# Side-chain replacements in an antibody Fv against Amico_1525

The surface covered by this antibody Fv combined helix, strand and loop, with charged side chains lying beside hydrophobic ones. It belonged to the UPF0102 protein Amico_1525 from Aminobacterium, possibly represented here by a single domain.

Target sequence: MDHVALGRWGEETASAFLQKKGWRIIERNVSFPRGELDIVAMDKKELVIVEVRTRSVGRIMPPEESVGPVKIRRLIRTGFLYIDQVQWSGIWRIDLVGITCHNNMSSYTVKHYSDITNGMMLS

Starting Fv: VH: QVQLVQSGAEVKKPGSSVKVSCKASGYTDTRDAFHWVRQAPGQGLEWIGWIIPLSGNTEYNEKFKGKATITADESTNTAYMELSSLRSEDTAVYYCAREGDSFSLGYWGQGTLVTVSS VL: DIQMTQSPSTLSASVGDRVTITCRSSQSILIIKGKYQLEWYQQKPGKAPKLLIYKASTLQSGVPARFSGSGSGTEFTLTISSLQPDDFATYYCFQNNFITSTFGQGTKVEVK

Backbone model:
Amino acid sequence: MDHVALGRWGEETASAFLQKKGWRIIERNVSFPRGELDIVAMDKKELVIVEVRTRSVGRIMPPEESVGPVKIRRLIRTGFLYIDQVQWSGIWRIDLVGITCHNNMSSYTVKHYSDITNGMMLS
Amino acid sequence: QVQLVQSGAEVKKPGSSVKVSCKASGYTDTRDAFHWVRQAPGQGLEWIGWIIPLSGNTEYNEKFKGKATITADESTNTAYMELSSLRSEDTAVYYCAREGDSFSLGYWGQGTLVTVSS
Amino acid sequence: DIQMTQSPSTLSASVGDRVTITCRSSQSILIIKGKYQLEWYQQKPGKAPKLLIYKASTLQSGVPARFSGSGSGTEFTLTISSLQPDDFATYYCFQNNFITSTFGQGTKVEVK
Repeated sequence: MDHVALGRWGEETASAFLQKKGWRIIERNVSFPRGELDIVAMDKKELVIVEVRTRSVGRIMPPEESVGPVKIRRLIRTGFLYIDQVQWSGIWRIDLVGITCHNNMSSYTVKHYSDITNGMMLS
Repeated sequence: QVQLVQSGAEVKKPGSSVKVSCKASGYTDTRDAFHWVRQAPGQGLEWIGWIIPLSGNTEYNEKFKGKATITADESTNTAYMELSSLRSEDTAVYYCAREGDSFSLGYWGQGTLVTVSS
Repeated sequence: DIQMTQSPSTLSASVGDRVTITCRSSQSILIIKGKYQLEWYQQKPGKAPKLLIYKASTLQSGVPARFSGSGSGTEFTLTISSLQPDDFATYYCFQNNFITSTFGQGTKVEVK
């Protein structure tokens, strides 16, 4: 499966995972001139921007390690643009969903990291 | 075609409780919310709350917290609303509605009249 | 919670009239995919409400083209370009921010 198909599958998998947790998916693949948001969802009263990272056959390199400080800063800037665009005045955050696809898409693991910008912005 | 069929009319005494059901047939996406809406005689529509059958997650209008309890049975595609400590002011038609693709309330039940009288 | 206030509360009109109903919210209405999350419902006595317009301006399937919605920010309107006998009903605006939802108090359109 090529990278485009893997990415598409990853976003679908993340969406289903979040919905099973009771989240409501509001938008996907939101584009701005200087960035993109993978998933925008509601977790109870909080708006959550979810970055999705998918890796195939990565036993020693988890997908969350591909989100470094530069990417996080871009997500924060794009997040603020989105929040202003939708006129959201409530609480919001940025989460990461990492998906490791094993042999054939029928075997995968999902890891969810809440509020990835607070830890990085404070460190 | 999605259809919502609600349980029949109820006559209750003050202080008792009532449980209204709403069964959806046709489209059965458990990720879509059920909503409950009240309409007292001669009055407007009042939103009570929603439930997502897949997760059981709910949210309520603050006015109805402690009065209404919304539940769902995912396997039967049925939502329930229980009203507790009934008073005469709770006399109303109670509607269920189901969200469609646009999150709008495209599907409505026929309404259930609950009458609270001594 | 967001409050929704409609005006007028009652409107007397004749067949053929242009009817405009206004809905004001206490806060900005949520925008998703460039569309305000605001809806209009019609209700006739003894009947369940019926969705007319969603996303502020999108007509629900099967709704006559004489109905239209517009607005932005905190003020929205429902317009009936030429009132028909079937249009005498009560109309409600509705907001959904995916946390709580709110109906306006309603506008009754009745025969003049």

Numbering runs sequentially along each chain, and antibody residues are marked heavy or light. All structures and binding outcomes came from prediction, and none was measured.

Initially, the heavy chain met target Gln19, Gly22 and Arg24, the last through a salt bridge from heavy Glu99. The light chain covered target Ile26, Glu27, Met42, Lys45 and Val86 to Trp88. Each round applied replacements to the incumbent, the best design up to that point.

## Round 1: heavy Asn57Ser + light Ile99Tyr

In the presence of this pair, predicted binding appeared enhanced, and the variant became the incumbent. In CDR-H2, heavy Ser57 still rested against target Gly22 but lacked asparagine's hydrogen bond to that backbone. In CDR-L3, light Tyr99 exchanged target Met42 and Trp88 for Lys44 and kept Lys45, while light Phe98 took up Met42. An aromatic ring can lie well along lysine's hydrocarbon stem, although neither replacement was tested alone.

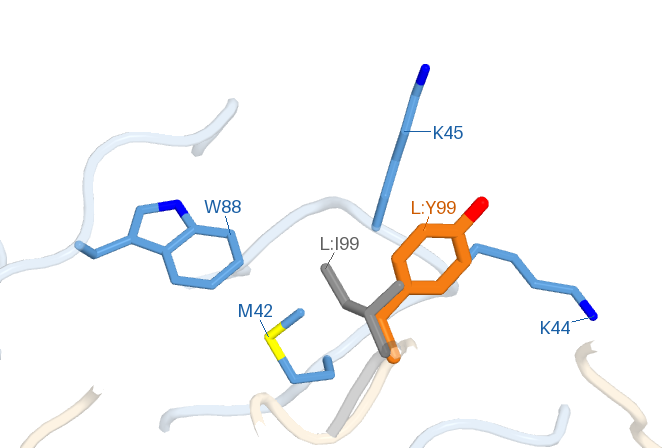
Light Ile99Tyr near target Met42, Lys44, Lys45 and Trp88, with the old side chain gray, the new one orange and target residues blue. Throughout, dashed lines are the polar contacts of just the one model drawn; only those that persist from model to model count as bonds in the text.

## Round 2: light Ile31Phe + light Asn96Asp

Against the incumbent, these replacements were predicted to make a poorer binder, and were dropped. Light Phe31, in CDR-L1, kept the backbone-to-backbone hydrogen bond with target Val86 but lost Gln87, while light Ile32 gained Val86. Light position 96, in CDR-L3, had no stable partner before or after, so its new charge may have gone uncompensated.

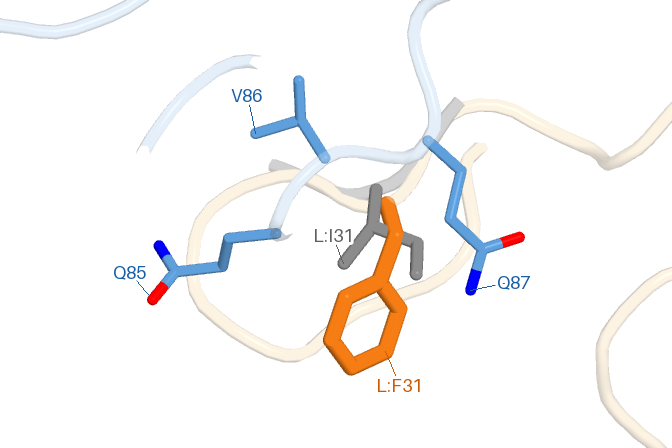
Light Ile31Phe beside target Gln85, Val86 and Gln87.

## Round 3: heavy Arg31Lys + heavy Ser55Arg + light Ser28Thr

This trio was a large predicted loss for binding. Heavy Arg31 (CDR-H1) had touched target Gln19, light Ser28 (CDR-L1) had touched Gln87, and heavy Ser55 (CDR-H2) had grazed Gln19, Lys20 and Gly22. The variant could not be placed reliably on the target. A bulky cation near target Lys20 was one possible cause.

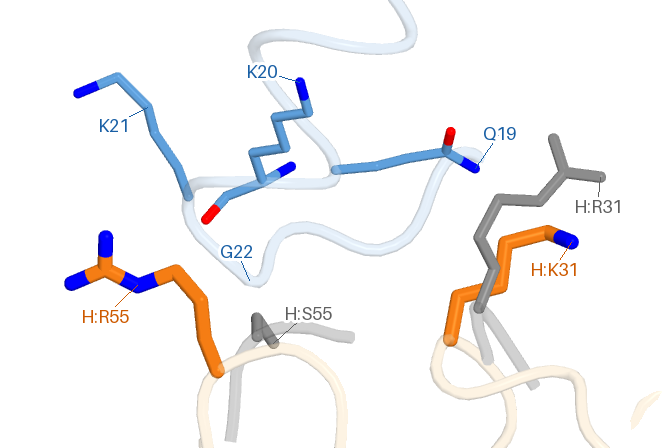
Heavy Ser55Arg and heavy Arg31Lys with target Gln19, Lys20, Lys21 and Gly22.

## Round 4: heavy Phe103Val + light Ile31Phe + light Ser101Ala

Versus the incumbent, this variant was predicted to bind better, and all three replacements were carried forward. Heavy position 103, in CDR-H3, stayed marginal, brushing target Arg24 but no longer Ile25. Light position 101, in CDR-L3, still had no steady contact. This time light Phe31 retained both target Val86 and Gln87, and light Tyr36 gained a hydrogen bond to Gln87. Since Phe31 had also featured in round 2, its companions probably mattered, perhaps by adjusting the loops.

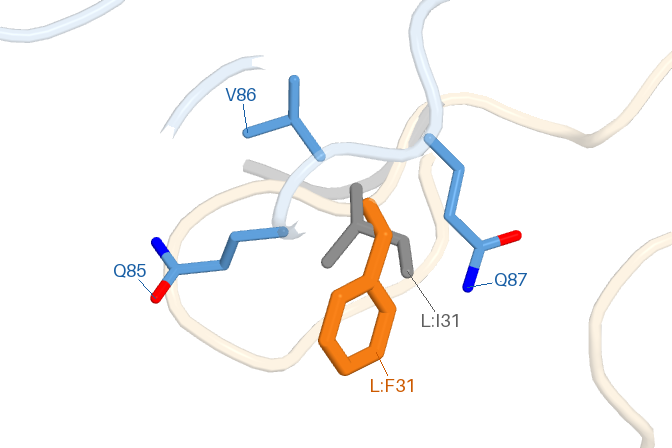
Light Ile31Phe with target Gln85, Val86 and Gln87.

## Round 5: light Ser28Thr + light Tyr36Ile + light Asn96Val + light Phe98Leu

This variant was built from the new incumbent and was modelled as much the weaker binder, with no dependable placement. Light Ser28 and Tyr36 had held target Gln87, light Asn96 had skimmed Arg24, and light Phe98 had covered Arg24, Ile26 and Met42. Removing two aromatic rings, one bearing a hydrogen-bonding hydroxyl, plausibly undermined both patches.

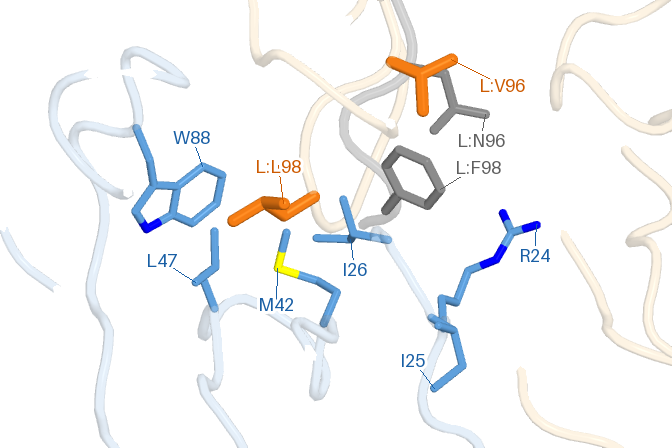
Light Phe98Leu and light Asn96Val, laid onto the earlier design's pose, near target Arg24, Ile26 and Met42.

## Round 6: heavy Leu54Phe + heavy Ser55Asn + light Ser28Asp

For predicted binding, this combination was strongly detrimental. Heavy Phe54 added target Lys20 to leucine's Gln19 contact, heavy Asn55 hydrogen-bonded to the Gln19 backbone, and light Asp28 stayed against Gln87. However, heavy Thr58 lost a backbone hydrogen bond to target Lys44. The larger side chains may have displaced CDR-H2, costing more than their new contacts returned.

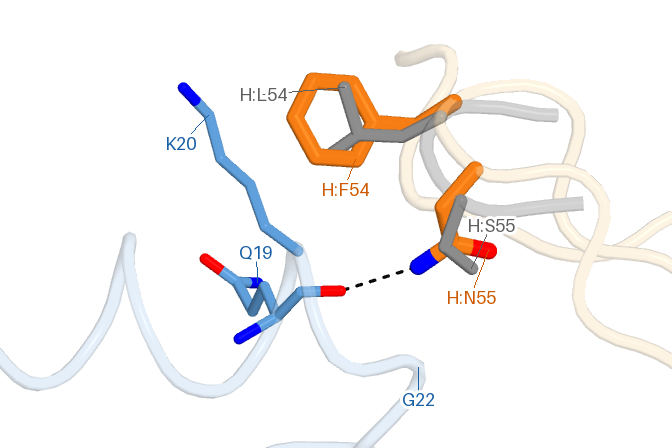
Heavy Ser55Asn and heavy Leu54Phe beside target Gln19, Lys20 and Gly22.

## Round 7: heavy Asp32Lys + light Gln37Leu + light Asn96Asp + light Phe98Tyr

With these four replacements, computed binding appeared enhanced, and all entered the incumbent. Unlike in round 2, light Asp96 formed a salt bridge with target Arg24, which asparagine had only skimmed. Light Tyr98 preserved the ring's contacts with target Arg24, Ile26 and Met42, and heavy Ser55 settled against Lys20. Heavy position 32 (CDR-H1) and light position 37 (CDR-L1) still lacked steady contacts. Charge pairing was an attractive explanation, but it was not isolated.

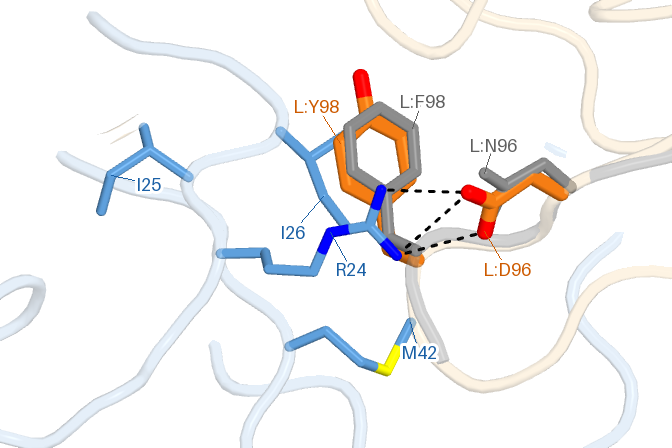
Light Phe98Tyr and light Asn96Asp with target Arg24, Ile25, Ile26 and Met42.

## Round 8: heavy Ser55Asn + heavy Glu59Asp

Against the incumbent, this CDR-H2 pair was predicted to leave a far poorer binder. Heavy Asn55 traded serine's contact with target Lys20 for a hydrogen bond to the Gln19 backbone. Heavy Glu59 had formed a salt bridge with target Lys44, which Asp59 hardly reached. Aspartate carries the same charge but is one methylene shorter, so reach probably mattered.

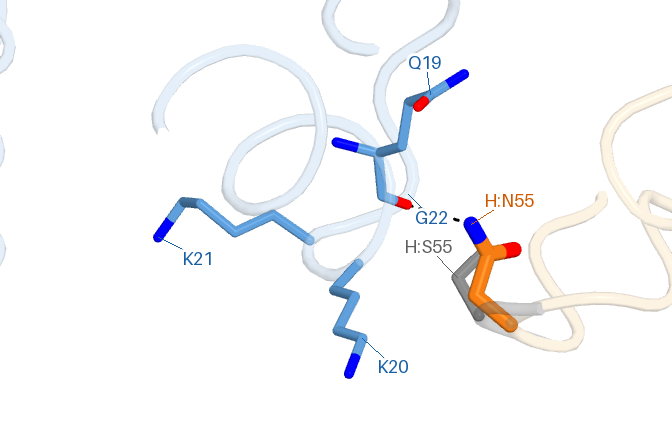
Heavy Ser55Asn near target Gln19, Lys20, Lys21 and Gly22.

## Round 9: heavy Arg31Asp + heavy Ser57Ile + light Tyr98Arg

These replacements were a major loss for modelled binding. Heavy Asp31 hydrogen-bonded to target Gln19, where arginine had packed, and heavy Ile57 stayed on Gly22. Light Arg98 lost target Ile26 and brought a positive charge close to Arg24, a likely repulsion. Heavy Leu54 also released target Gln19, and heavy Thr58 and Glu59 both lost their bonds to Lys44.

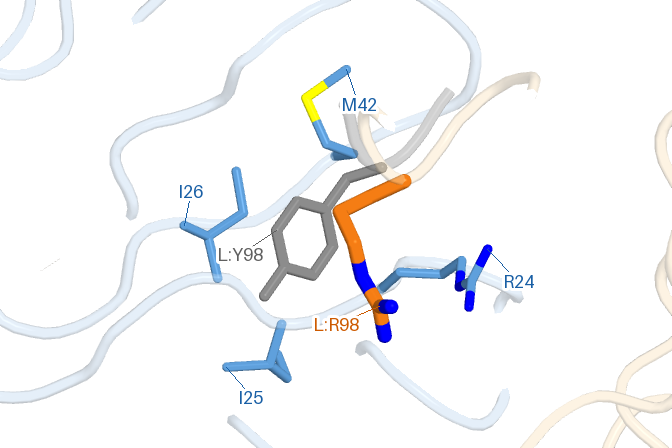
Light Tyr98Arg beside target Arg24, Ile25, Ile26 and Met42.

## Round 10: light Gln27Asn + light Phe31Val

Versus the incumbent, this CDR-L1 variant was predicted to bind about equally well, and was not adopted. Light Asn27 kept glutamine's hydrogen bond to target Ser89. Light Val31 preserved the backbone bond to target Val86 and also touched Gln87. Because that bond uses main-chain atoms, it could presumably accommodate different side chains. Heavy Ser55 lost target Lys20 and light Lys33 lost Glu27, without evident net cost.

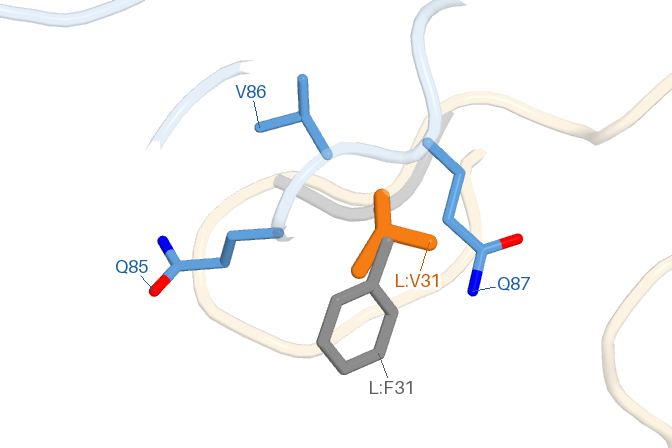
Light Phe31Val with target Gln85, Val86 and Gln87.

## Round 11: heavy Ser55Thr + light Ile32Val + light Tyr98Phe

Built from the incumbent, this variant was by far the weaker binder in prediction. In CDR-L1, light Val32 kept target Ile26 but lacked isoleucine's contacts with Glu27 and Val86. Light Phe98 retained tyrosine's partners. Heavy Thr55 added target Gly22 to Lys20, yet heavy Leu54 lost Gln19 and heavy Thr58 lost its Lys44 bond. Individually conservative changes apparently disturbed both chains' fit.

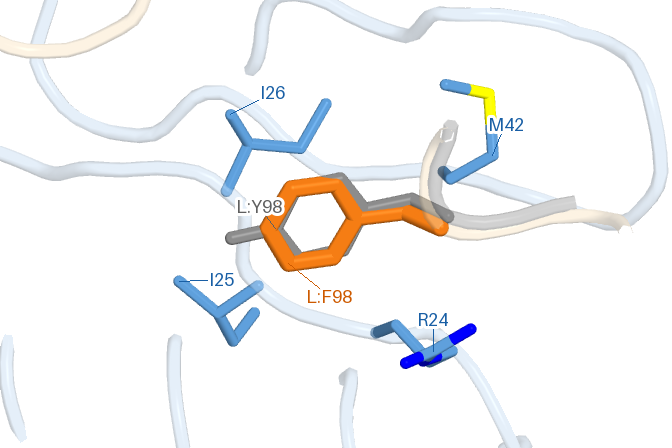
Light Tyr98Phe near target Arg24, Ile25, Ile26 and Met42.

## Round 12: heavy Leu54Ala + heavy Ser57Tyr

For expected binding, this pair was severely detrimental. Heavy Ala54 gave up leucine's contacts with target Gln19 and Lys20, while heavy Tyr57 added Lys21 to Gly22. Heavy Arg31, Ser55 and Thr58 lost target Gln19, Lys20 and Lys44, respectively. Shrinking one side chain while enlarging another may have tilted CDR-H2 off the helix.

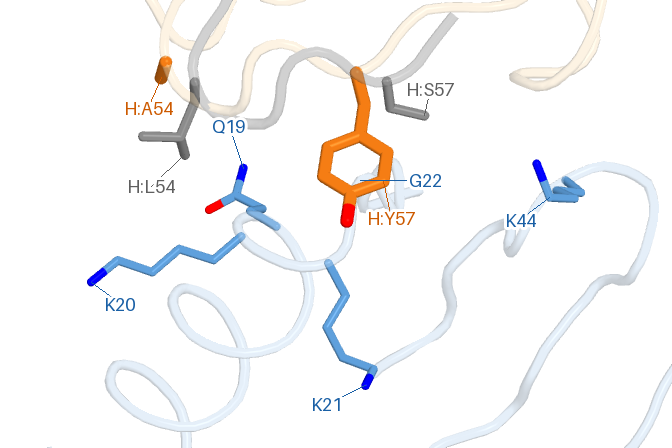
Heavy Ser57Tyr and heavy Leu54Ala with target Gln19, Lys20, Lys21, Gly22 and Lys44.

## Round 13: heavy Ser55Gln + light Ile29Leu

In the presence of these replacements, predicted binding appeared greatly diminished, and no trustworthy arrangement emerged. Heavy Ser55 had rested on target Lys20, whereas light Ile29, in CDR-L1, had only grazed Val86 and Gln87. Arginine, asparagine, threonine and glutamine at heavy position 55 had each accompanied a large setback. This suggested limited room, although each came with other changes.

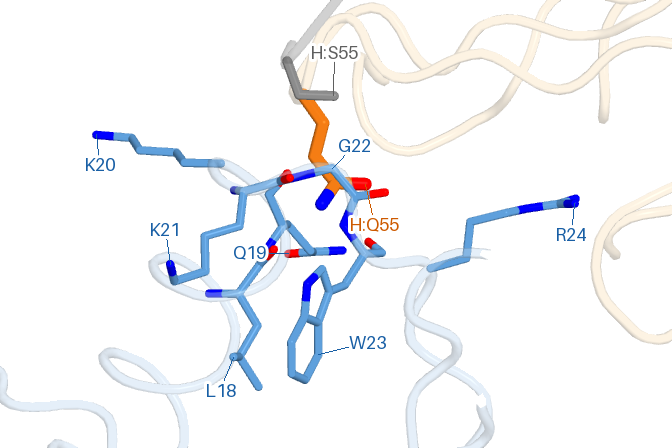
Heavy Ser55Gln, laid onto the earlier design's pose, near target Gln19, Lys20, Lys21 and Gly22.

## Round 14: light Ser28Arg + light Asn97Lys

Against the incumbent, this pair was expected to yield a much poorer binder. Light Arg28 still hydrogen-bonded to target Gln87, but neighboring light Gln27 lost its bond to Ser89. In CDR-L3, light Asn97 had lain against target Trp88, whereas Lys97 only brushed Trp88 and Met42. Long, charged side chains perhaps fitted this edge less snugly.

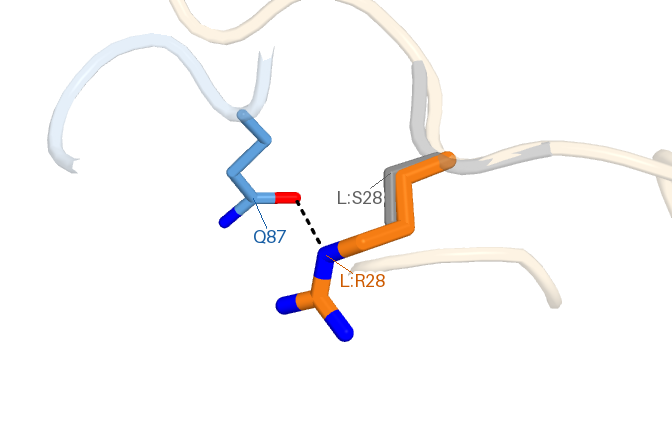
Light Ser28Arg beside target Gln87.

## Round 15: heavy Ser57Ile + light Asn97Asp + light Tyr98Phe

This set was a steep predicted loss for binding. Light Asp97 left target Trp88 and scarcely touched Met42, so neither charge tried there preserved asparagine's packing. Light Phe98 kept its partners. Heavy Ile57 remained on target Gly22, but heavy Thr58 lost its Lys44 bond, as in rounds 9 and 12, where position 57 had also grown.

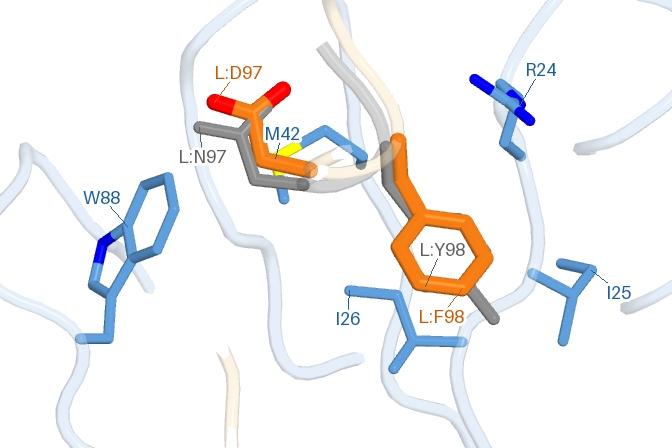
Light Tyr98Phe and light Asn97Asp with target Arg24, Ile26, Met42 and Trp88.

## Round 16: heavy Val103Ile + light Ile32Ala + light Lys33Arg

Versus the incumbent, this variant was computed to bind far worse. Heavy Ile103 stayed marginal at target Arg24, and light Arg33 kept lysine's Glu27 contact. Light Ala32 lost target Val86 and only skimmed Ile26 and Glu27. Light Phe31 gained target Gln85, but light Leu30, light Tyr36 and heavy Ser55 lost packing against Trp88, Gln87 and Lys20, respectively. As in round 11, shortening light Ile32 plausibly removed a hydrophobic bridge between target strand and helix.

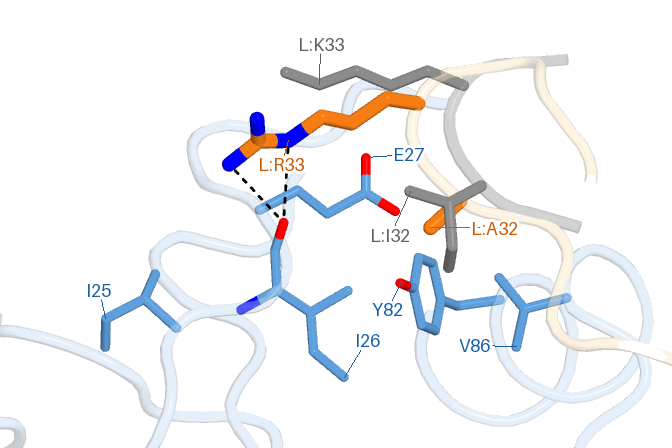
Light Ile32Ala and light Lys33Arg near target Ile26, Glu27, Tyr82 and Val86.

## Round 17: light Phe31Tyr + light Tyr98Met

Derived from the incumbent, this variant was predicted to be much the weaker binder. Light Tyr31 retained phenylalanine's contacts with target Val86. Light Met98 still touched target Arg24, Ile26 and Met42, and added a backbone hydrogen bond with Arg24. These contacts did not explain the decline.

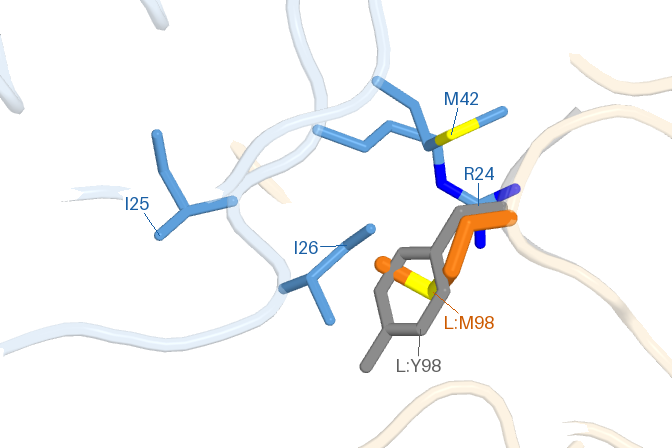
Light Tyr98Met with target Arg24, Ile25, Ile26 and Met42.

## The resulting design and the target's preferences

The round 7 variant, carrying the replacements from rounds 1, 4 and 7, was best overall. It was predicted to bind far better than the starting Fv, with a confidently modelled interface.

Final Fv: VH: QVQLVQSGAEVKKPGSSVKVSCKASGYTDTRKAFHWVRQAPGQGLEWIGWIIPLSGSTEYNEKFKGKATITADESTNTAYMELSSLRSEDTAVYYCAREGDSVSLGYWGQGTLVTVSS VL: DIQMTQSPSTLSASVGDRVTITCRSSQSILFIKGKYLLEWYQQKPGKAPKLLIYKASTLQSGVPARFSGSGSGTEFTLTISSLQPDDFATYYCFQDNYYTATFGQGTKVEVK

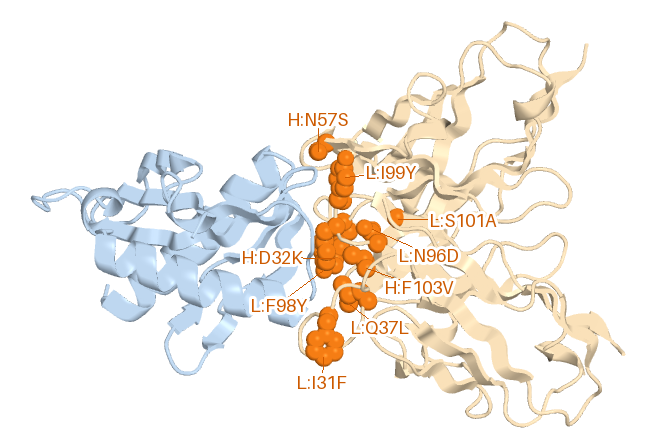
The whole final complex, with the target pale blue, the binder pale orange and side chains differing from the start shown as orange spheres.

Because replacements always came in groups, preferences at single positions remained inferences. Around target Arg24, the predictions favored acidic partners at heavy Glu99 and light Asp96, with packing from heavy Trp50 and Ile52. They also favored a ring at light position 98, best represented by tyrosine, spanning target Arg24, Ile26 and Met42.

Along target Gln19 to Gly22, they favored heavy Arg31, a medium-sized hydrophobe at heavy Leu54, and small serines at heavy positions 55 and 57. Target Lys44 was best met by the heavy Thr58 backbone, the long acid of heavy Glu59 and the ring of light Tyr99.

On the remaining surface, the favored arrangement had light Ile32 bridging target Ile26 and Val86, light Leu30 and neutral Asn97 against Trp88, and light Ser28 and Tyr36 hydrogen-bonding to Gln87. Light position 31 supplied a backbone bond to target Val86 and appeared to accept phenylalanine or valine.

The predictions argued against enlarging the CDR-H2 serines, shortening heavy Leu54, heavy Glu59 or light Ile32, charging light position 97, and placing a cation beside target Arg24.